Mutating a nanobody against Virgibacillus CsgA

The starting design is a 122-residue nanobody that sits against the helices and C-terminal end of CsgA, a sigma-G-dependent small acid-soluble spore protein from Virgibacillus.

Target: MKVDGVKTIKHTLLYLRESLANYTKDELGLAIYQKIETQNYKTEEEFVQNLDAKEVDYLDSLLKEEINYANSAKDTIRTHQLNEIYELLF

Starting nanobody: QVQLQESGGGSVQAGGSLTLSCAASGYTSSLSRSGWFRQAPGKENEGVAAISKISIRPTYADSVKGRFTISRDNAKDTVYLRMNSLKPEDTAIYYCASAERRAEYRGDYQYWGQGTQVTVSS

Structure prediction before any mutation:
């Protein structure tokens, strides 16, 4: 269900958080996960602007894999939501 | 519609420095990624450096890492390429390019400048 229409910023970060939950053993994965959990970002742009260079690189690799997986599973909603952040990294 | 204008090219001796500028005009608020490409005689067009409006991580071709620095001034809609320790192999026409979304490859870039010549003599 979308609270603010077709797409919301809250839903995009929740999809990312679900992916990151499997990567919290990694220092960078945990750091990004904790940013989503503890910060109240208004936009995906604001979230990305608060990542350092190592976090951006880590997230880029993670999202490339997770988007490929979601796409191959025909999960079109997850594919689109994750891609919203992926598009901002580079 | 976006227009890009390069400046700062010229001739320099090996070991010298140049800074290229790329001024963007038009609907620049839609731009997400900007980069520099170059074409040397007899060679294919290659990516040199790129930077995103949102993400702070610049990218560089291996051949220029440590020597070239890309930066942007969002207030002026201008992207810079500072080139230090220039080599004759850096001789090329340098092109500024921009895209409205994520861009990894030459084909992802939608807007291109006319190019500026950089010549490095030994």
């Amino acid at each position: 269900m979308k609270v603010d229409g077709v797409k919301t910023i809250k839903h995009t970060l929740l999809y990312l958080r679900e992916s990151l939950a499997n990567y919290t053993k990694d220092e960078l994965g945990l750091a990004i996960y904790q940013k989503i959990e503890t910060q109240n970002y208004k936009t995906e742009e604001e979230f990305v602007q608060n990542l350092d260079a190592k976090e951006v690189d880590y997230l880029d690799s993670l999202l490339k894999e997770e988007i490929n997986y979601a796409n191959s599973a025909k999960d079109t909603i997850r594919t689109h939501q994750l891609n919203e952040i992926y598009e901002l990294l580079f | 519609q976006v227009q890009l204008q390069e400046s700062g090219g010229g001739s320099v001796q090996a070991g010298g420095s140049l800074t290229l500028s790329c001024a963007a005009s038009g609907y620049t608020s839609s731009l997400s990624r900007s980069g520099w490409f170059r074409q040397a005689p007899g060679k294919e067009n290659e990516g040199v450096a790129a930077i995103s409006k949102i993400s702070i991580r610049p990218t560089y071709a291996d051949s220029v890492k440590g020597r070239f620095t890309i930066s942007r001034d969002n207030a002026k809609d201008t992207v810079y390429l500072r080139m230090n320790s220039l080599k004759p192999e850096d001789t090329a026409i340098y092109y500024c390019a921009s895209a409205e979304r994520r861009a990894e490859y030459r084909g992802d870039y939608q807007y291109w400048g006319q190019g500026t010549q950089v010549t490095v003599s030994s």

Numbering runs sequentially along each chain. The nanobody's Arg33 (CDR1), Arg57 and Thr59 (CDR2), and Arg102 and Ala103 (CDR3) gather around the target's Phe90, while its Ile54 and Ser55 (CDR2) touch target Val48 and Leu89, respectively. All structures and binding outcomes here are a computer model's predictions, not measurements. Each design mutates the best nanobody so far, called the reference, and is compared with it.

1. What does R33S do, given that Arg33 rests against target Phe90? Predicted affinity falls sharply, and the model finds no reliable way to seat the nanobody. Serine is probably too short to cover the aromatic ring as arginine does. The starting design remains the reference.

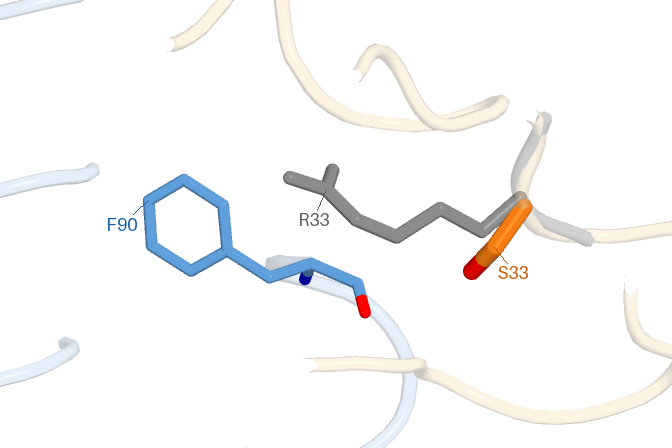
R33S beside target Phe90, overlaid on the earlier pose, with the old side chain gray, the new one orange and the target blue. Throughout, dashed lines are the polar contacts of just the one model drawn; a bond that most other predictions lack is treated as absent in the text.

2. How does S52A+I54V+Y105S fare? In CDR2, Ser52 grazes target Leu89 and Phe90, and Ile54 touches target Glu45 and Val48; Tyr105 in CDR3 has no lasting contact. Predicted affinity rises, and all three mutations enter the reference. Ala52 packs against Phe90, and Val54 adds target Leu88 to its partners. The nanobody's Arg33 gains a hydrogen bond to Phe90's backbone as Ala103 loses one, and Ser55 reaches target Val56. Snugger nonpolar packing may explain the gain, but no single mutation can be credited.

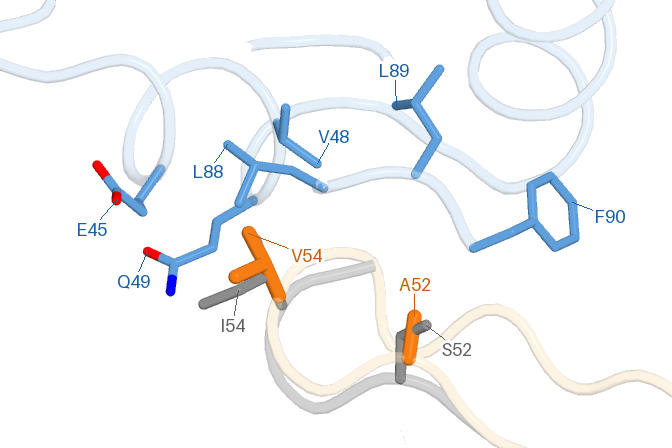
I54V and S52A with target Glu45, Val48, Gln49, Leu88, Leu89 and Phe90.

3. What about R33L, where Arg33 now both packs against target Phe90 and hydrogen-bonds to its backbone? The result is a steep fall in predicted affinity, with no dependable pose. Leucine is hydrophobic but has neither arginine's reach nor its charged, hydrogen-bonding tip, so a greasy surface alone seems insufficient.

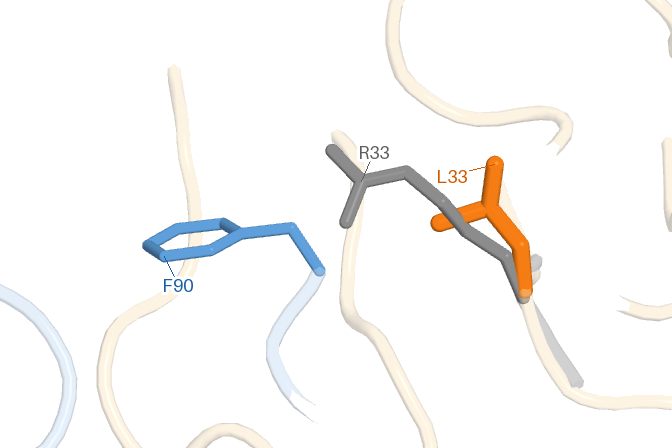
R33L near target Phe90, superimposed on the earlier pose.

4. Where does R33W+R57L+A103T lead? Besides Arg33's hold on target Phe90, it replaces Arg57, which forms a salt bridge with target Asp57 and lies across Ala53, Val56 and Phe90. Ala103 only brushes Phe90. Predicted affinity falls a long way, and the placement becomes uncertain. Removing two positive charges beside an acidic surface is a plausible cause, though the effects cannot be separated.

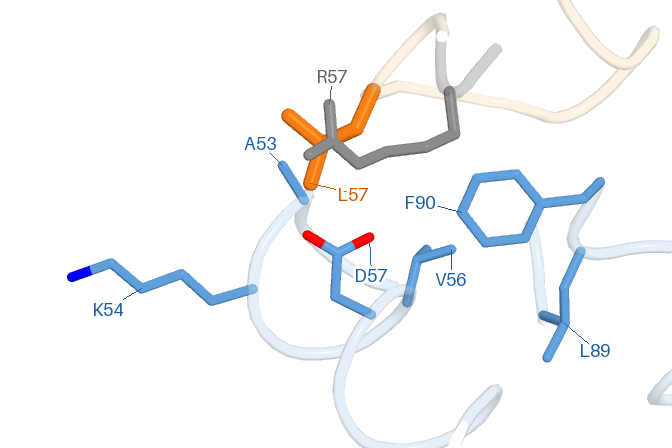
R57L on the earlier pose, with target Ala53, Lys54, Val56, Asp57, Leu89 and Phe90.

5. What follows from S55V+R102V+A103Y? Ser55 touches target Val56 and Leu89 and hydrogen-bonds to the latter's backbone, while Ala103 skims Phe90. Arg102 pairs with target Asp60, hydrogen-bonds with Tyr86 and Glu87, and packs against both and Phe90. Predicted affinity falls heavily, leaving no trustworthy pose. Valine can supply neither serine's hydroxyl nor arginine's charge, and tyrosine may crowd the site; any of these could contribute.

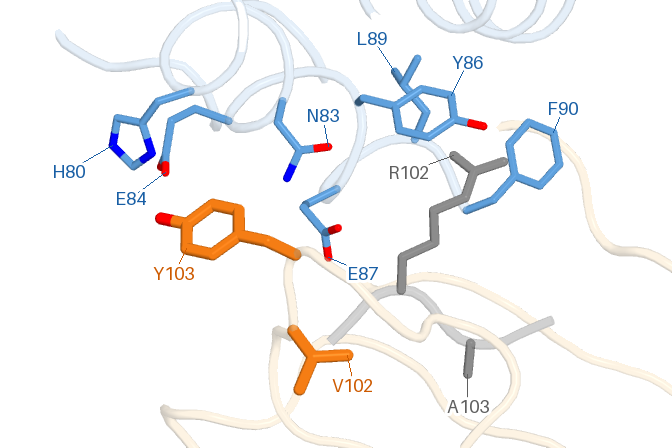
R102V and A103Y on the earlier pose, near target Tyr86, Glu87, Leu89 and Phe90.

6. How much does V54T matter, with Val54 nestled against target Glu45, Val48 and Leu88? Predicted affinity falls greatly, and the model cannot settle on a pose. Threonine has almost valine's shape but trades a methyl for a hydroxyl, which suggests that this largely nonpolar patch accepts a polar group poorly.

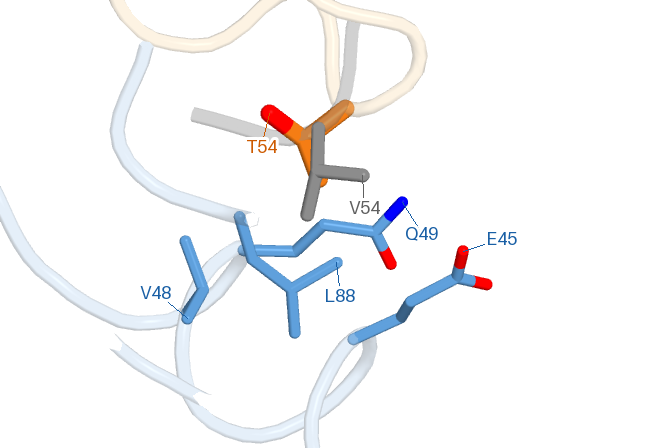
V54T among target Glu45, Val48, Gln49 and Leu88.

7. What is the effect of R57H+T59S+R101K? Arg57 bridges to target Asp57, Thr59 leans on target Phe90, and Arg101 in CDR3 has a salt bridge with target Glu87. Predicted affinity falls, and the binding arrangement is left in doubt. Histidine is short and mostly neutral, serine lacks threonine's methyl, and lysine reshapes the positive tip, so the loss may be shared.

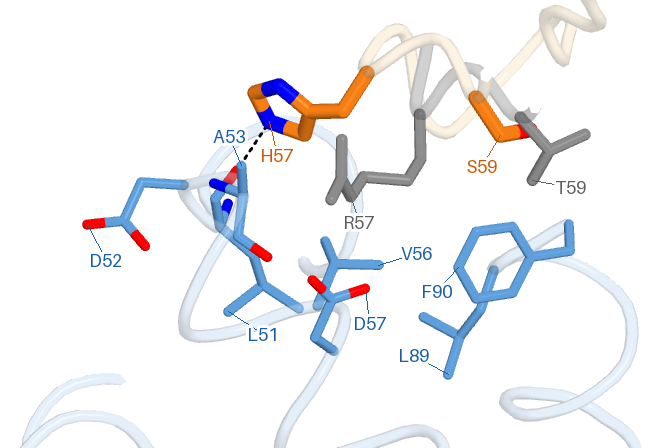
R57H and T59S near target Ala53, Val56, Asp57, Leu89 and Phe90.

8. And R33F+V54M, which changes the Arg33 on target Phe90 and the Val54 against target Glu45, Val48 and Leu88? Here predicted affinity falls far below the reference, with no convincing pose. Phenylalanine could in principle stack on Phe90, but like serine and leucine it lacks arginine's charge. Whether the longer methionine adds to the loss is unresolved.

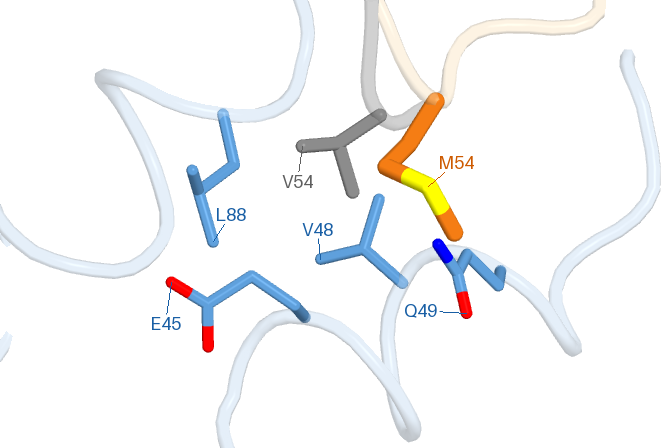
V54M placed on the earlier pose, with target Glu45, Val48, Gln49 and Leu88.

9. What comes of S32L+G107E? Ser32 in CDR1 makes only glancing contact with target Glu87, and Gly107 in CDR3 has no stable partner. Predicted affinity rises, making this design the reference. Leu32 packs against target Leu88, Glu107 stays clear of the target, and Arg33 gives up its hydrogen bond to Phe90. The leucine pairing plausibly extends the hydrophobic interface, although an indirect contribution from Glu107 is possible.

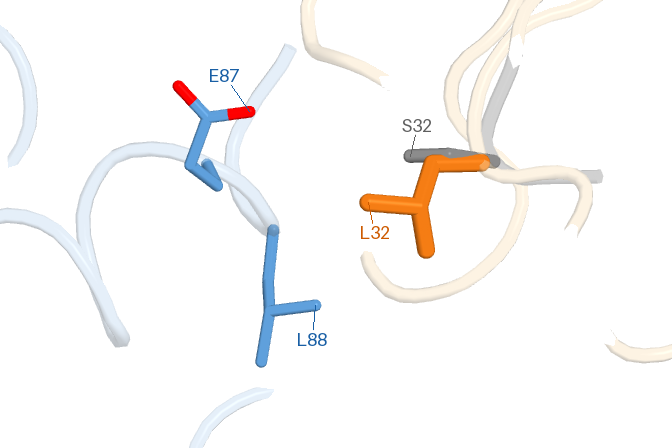
S32L beside target Glu87 and Leu88.

10. How does the interface respond to R57K+R101M? Arg57 spans target Ala53, Val56 and Phe90 while pairing with Asp57, and Arg101 now scarcely meets target Glu87. There is a large fall in predicted affinity. Lys57 keeps the salt bridge and the Phe90 contact but loses Ala53 and Val56; Met101 remains marginal. Arginine's broad, flat end may therefore matter beyond its charge, though the charge lost at 101 could also count.

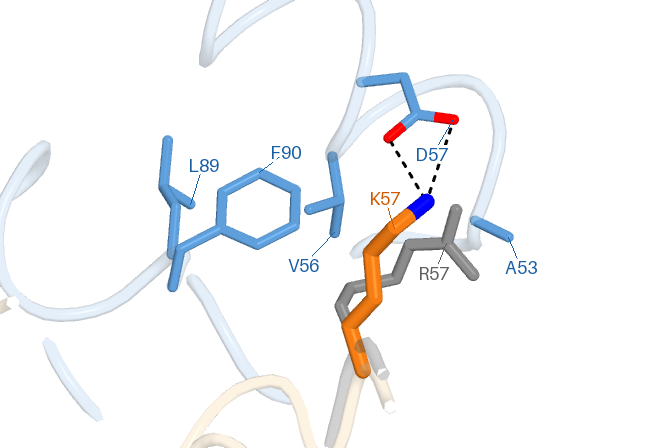
R57K with target Ala53, Val56, Asp57, Leu89 and Phe90.

11. What happens with A52S+R57Y+P58T? Ala52 sits against target Phe90, Arg57 has the same partners as before, and Pro58 just grazes Phe90. Predicted affinity falls. Ser52 trades its packing for a hydrogen bond to the backbone of target Leu88, Thr58 has no persistent contact, and the nanobody's Ile56 reaches target Ala53. Tyr57 covers target Val56 and Phe90 but loses Ala53 and the salt bridge. The new contacts apparently do not repay those lost.

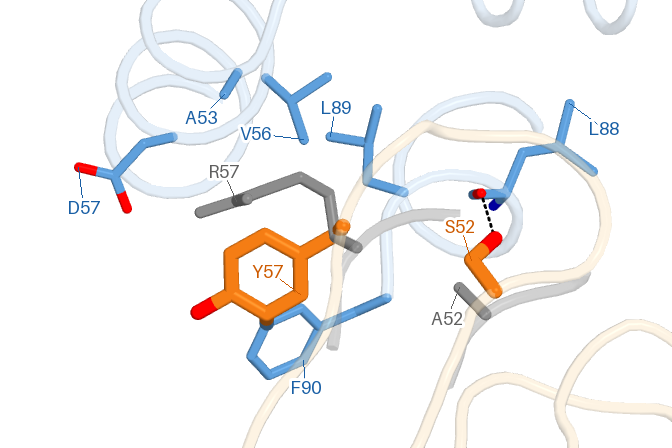
R57Y and A52S with target Ala53, Val56, Asp57, Leu88, Leu89 and Phe90.

12. What does R102N alone do, where Arg102 links target Asp60, Tyr86, Glu87 and Phe90? Predicted affinity falls steeply, and no pose is credible. Asparagine can form hydrogen bonds, but it is neutral and probably too short to reach Asp60 while lying along the other three.

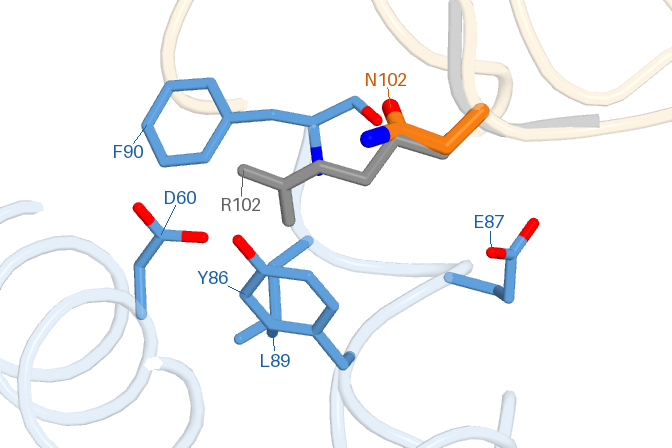
R102N superimposed on the earlier pose, with target Asp60, Tyr86, Glu87, Leu89 and Phe90.

13. What of I56G, at a CDR2 position with no sustained target contact? Predicted affinity rises, and the mutation joins the reference. Gly56 has no lasting contact either, so the contacts do not explain the gain. Glycine may let the loop bend more comfortably between Ser55 and Arg57, but that is conjecture.

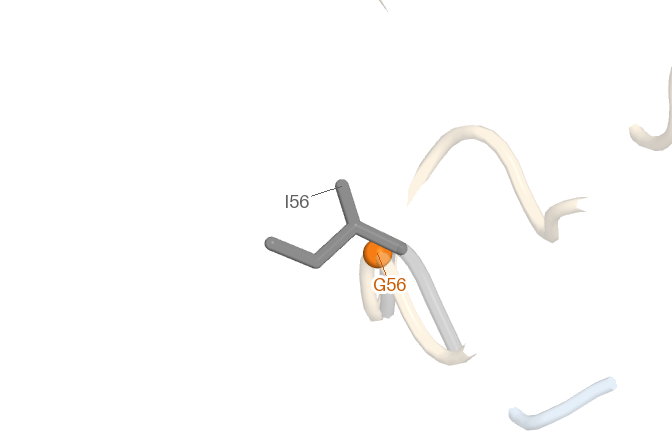
I56G, with no target residue near enough to be drawn.

14. How does A52W play out, given that Ala52's methyl meets target Phe90? A severe fall in predicted affinity follows, with no secure placement. The spot has accommodated serine and alanine, so tryptophan's double ring probably takes up room that the target needs.

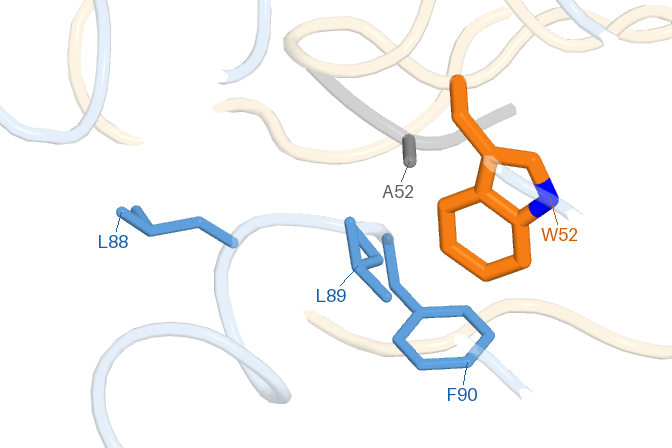
A52W beside target Leu88, Leu89 and Phe90.

15. What does R33V+R102K bring? Both arginines flank target Phe90, and Arg102 also engages Asp60, Tyr86 and Glu87 on the target. Predicted affinity falls markedly, and the pose is again unreliable. Lysine keeps the charge but offers less hydrogen-bonding reach. Still, every earlier replacement of Arg33 accompanied a large fall, so valine alone might account for this one.

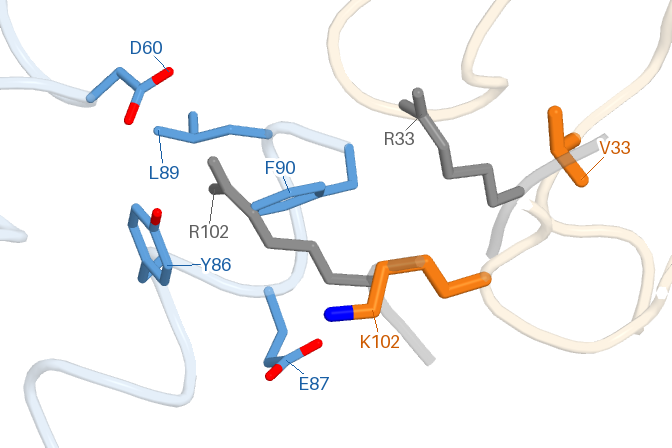
R102K and R33V on the earlier pose, with target Asp60, Tyr86, Glu87, Leu89 and Phe90.

16. What does V54I do, restoring the starting residue where Val54 touches target Glu45, Val48 and Leu88? Predicted affinity holds about level, and the reference keeps valine. Isoleucine meets the same three residues, so either branched hydrocarbon seems to fit. This hints that the gain in design 2 owed more to the other mutations, though the surrounding sequence has since changed.

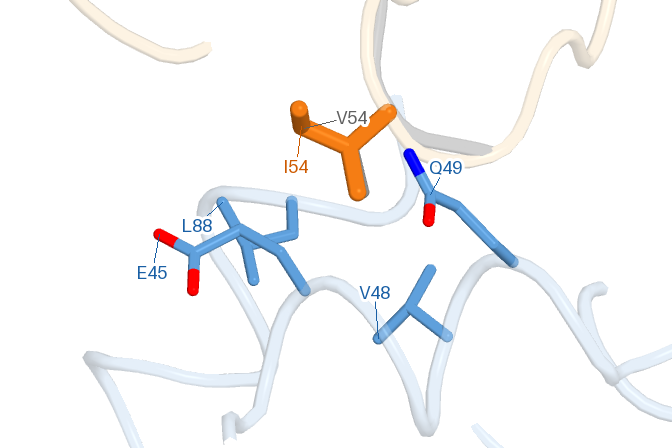
V54I with target Glu45, Val48, Gln49 and Leu88.

The best design overall is design 13, carrying S32L+S52A+I54V+I56G+Y105S+G107E, with a predicted affinity far above the start and a confidently modelled interface.

Final nanobody: QVQLQESGGGSVQAGGSLTLSCAASGYTSSLLRSGWFRQAPGKENEGVAAIAKVSGRPTYADSVKGRFTISRDNAKDTVYLRMNSLKPEDTAIYYCASAERRAESREDYQYWGQGTQVTVSS

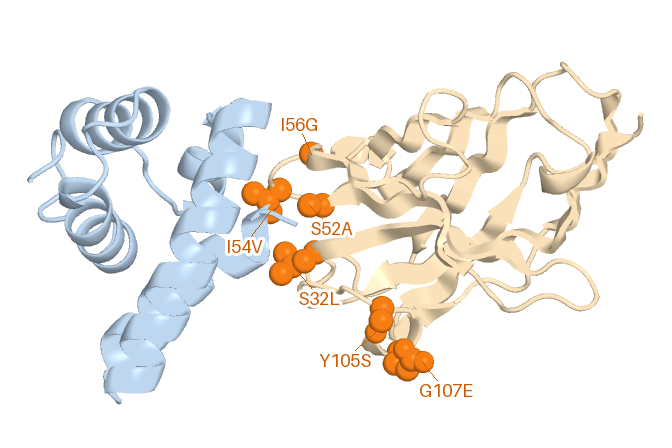
The whole final complex, with the target pale blue, the nanobody pale orange and side chains that differ from the start as orange spheres.

What, then, does this target want? The predictions favor a binder that surrounds the target's Phe90 with Arg33, Ala52, Arg57, Thr59 and Arg102, while Arg57 and Arg102 also pair with target Asp57 and Asp60. The case for arginine is clearest at 33 and 102, where single mutations test it; at 57 it rests on combinations. Around target Val48 and Leu88, the predictions favor nonpolar side chains: valine or isoleucine at binder position 54, and probably leucine at 32. Ser55 supplies hydrogen bonds to the target's backbone, and glycine is preferred to isoleucine beside it at 56. The things to avoid are bulk at 52, a polar group at 54, and replacing any of the three arginines, even with lysine.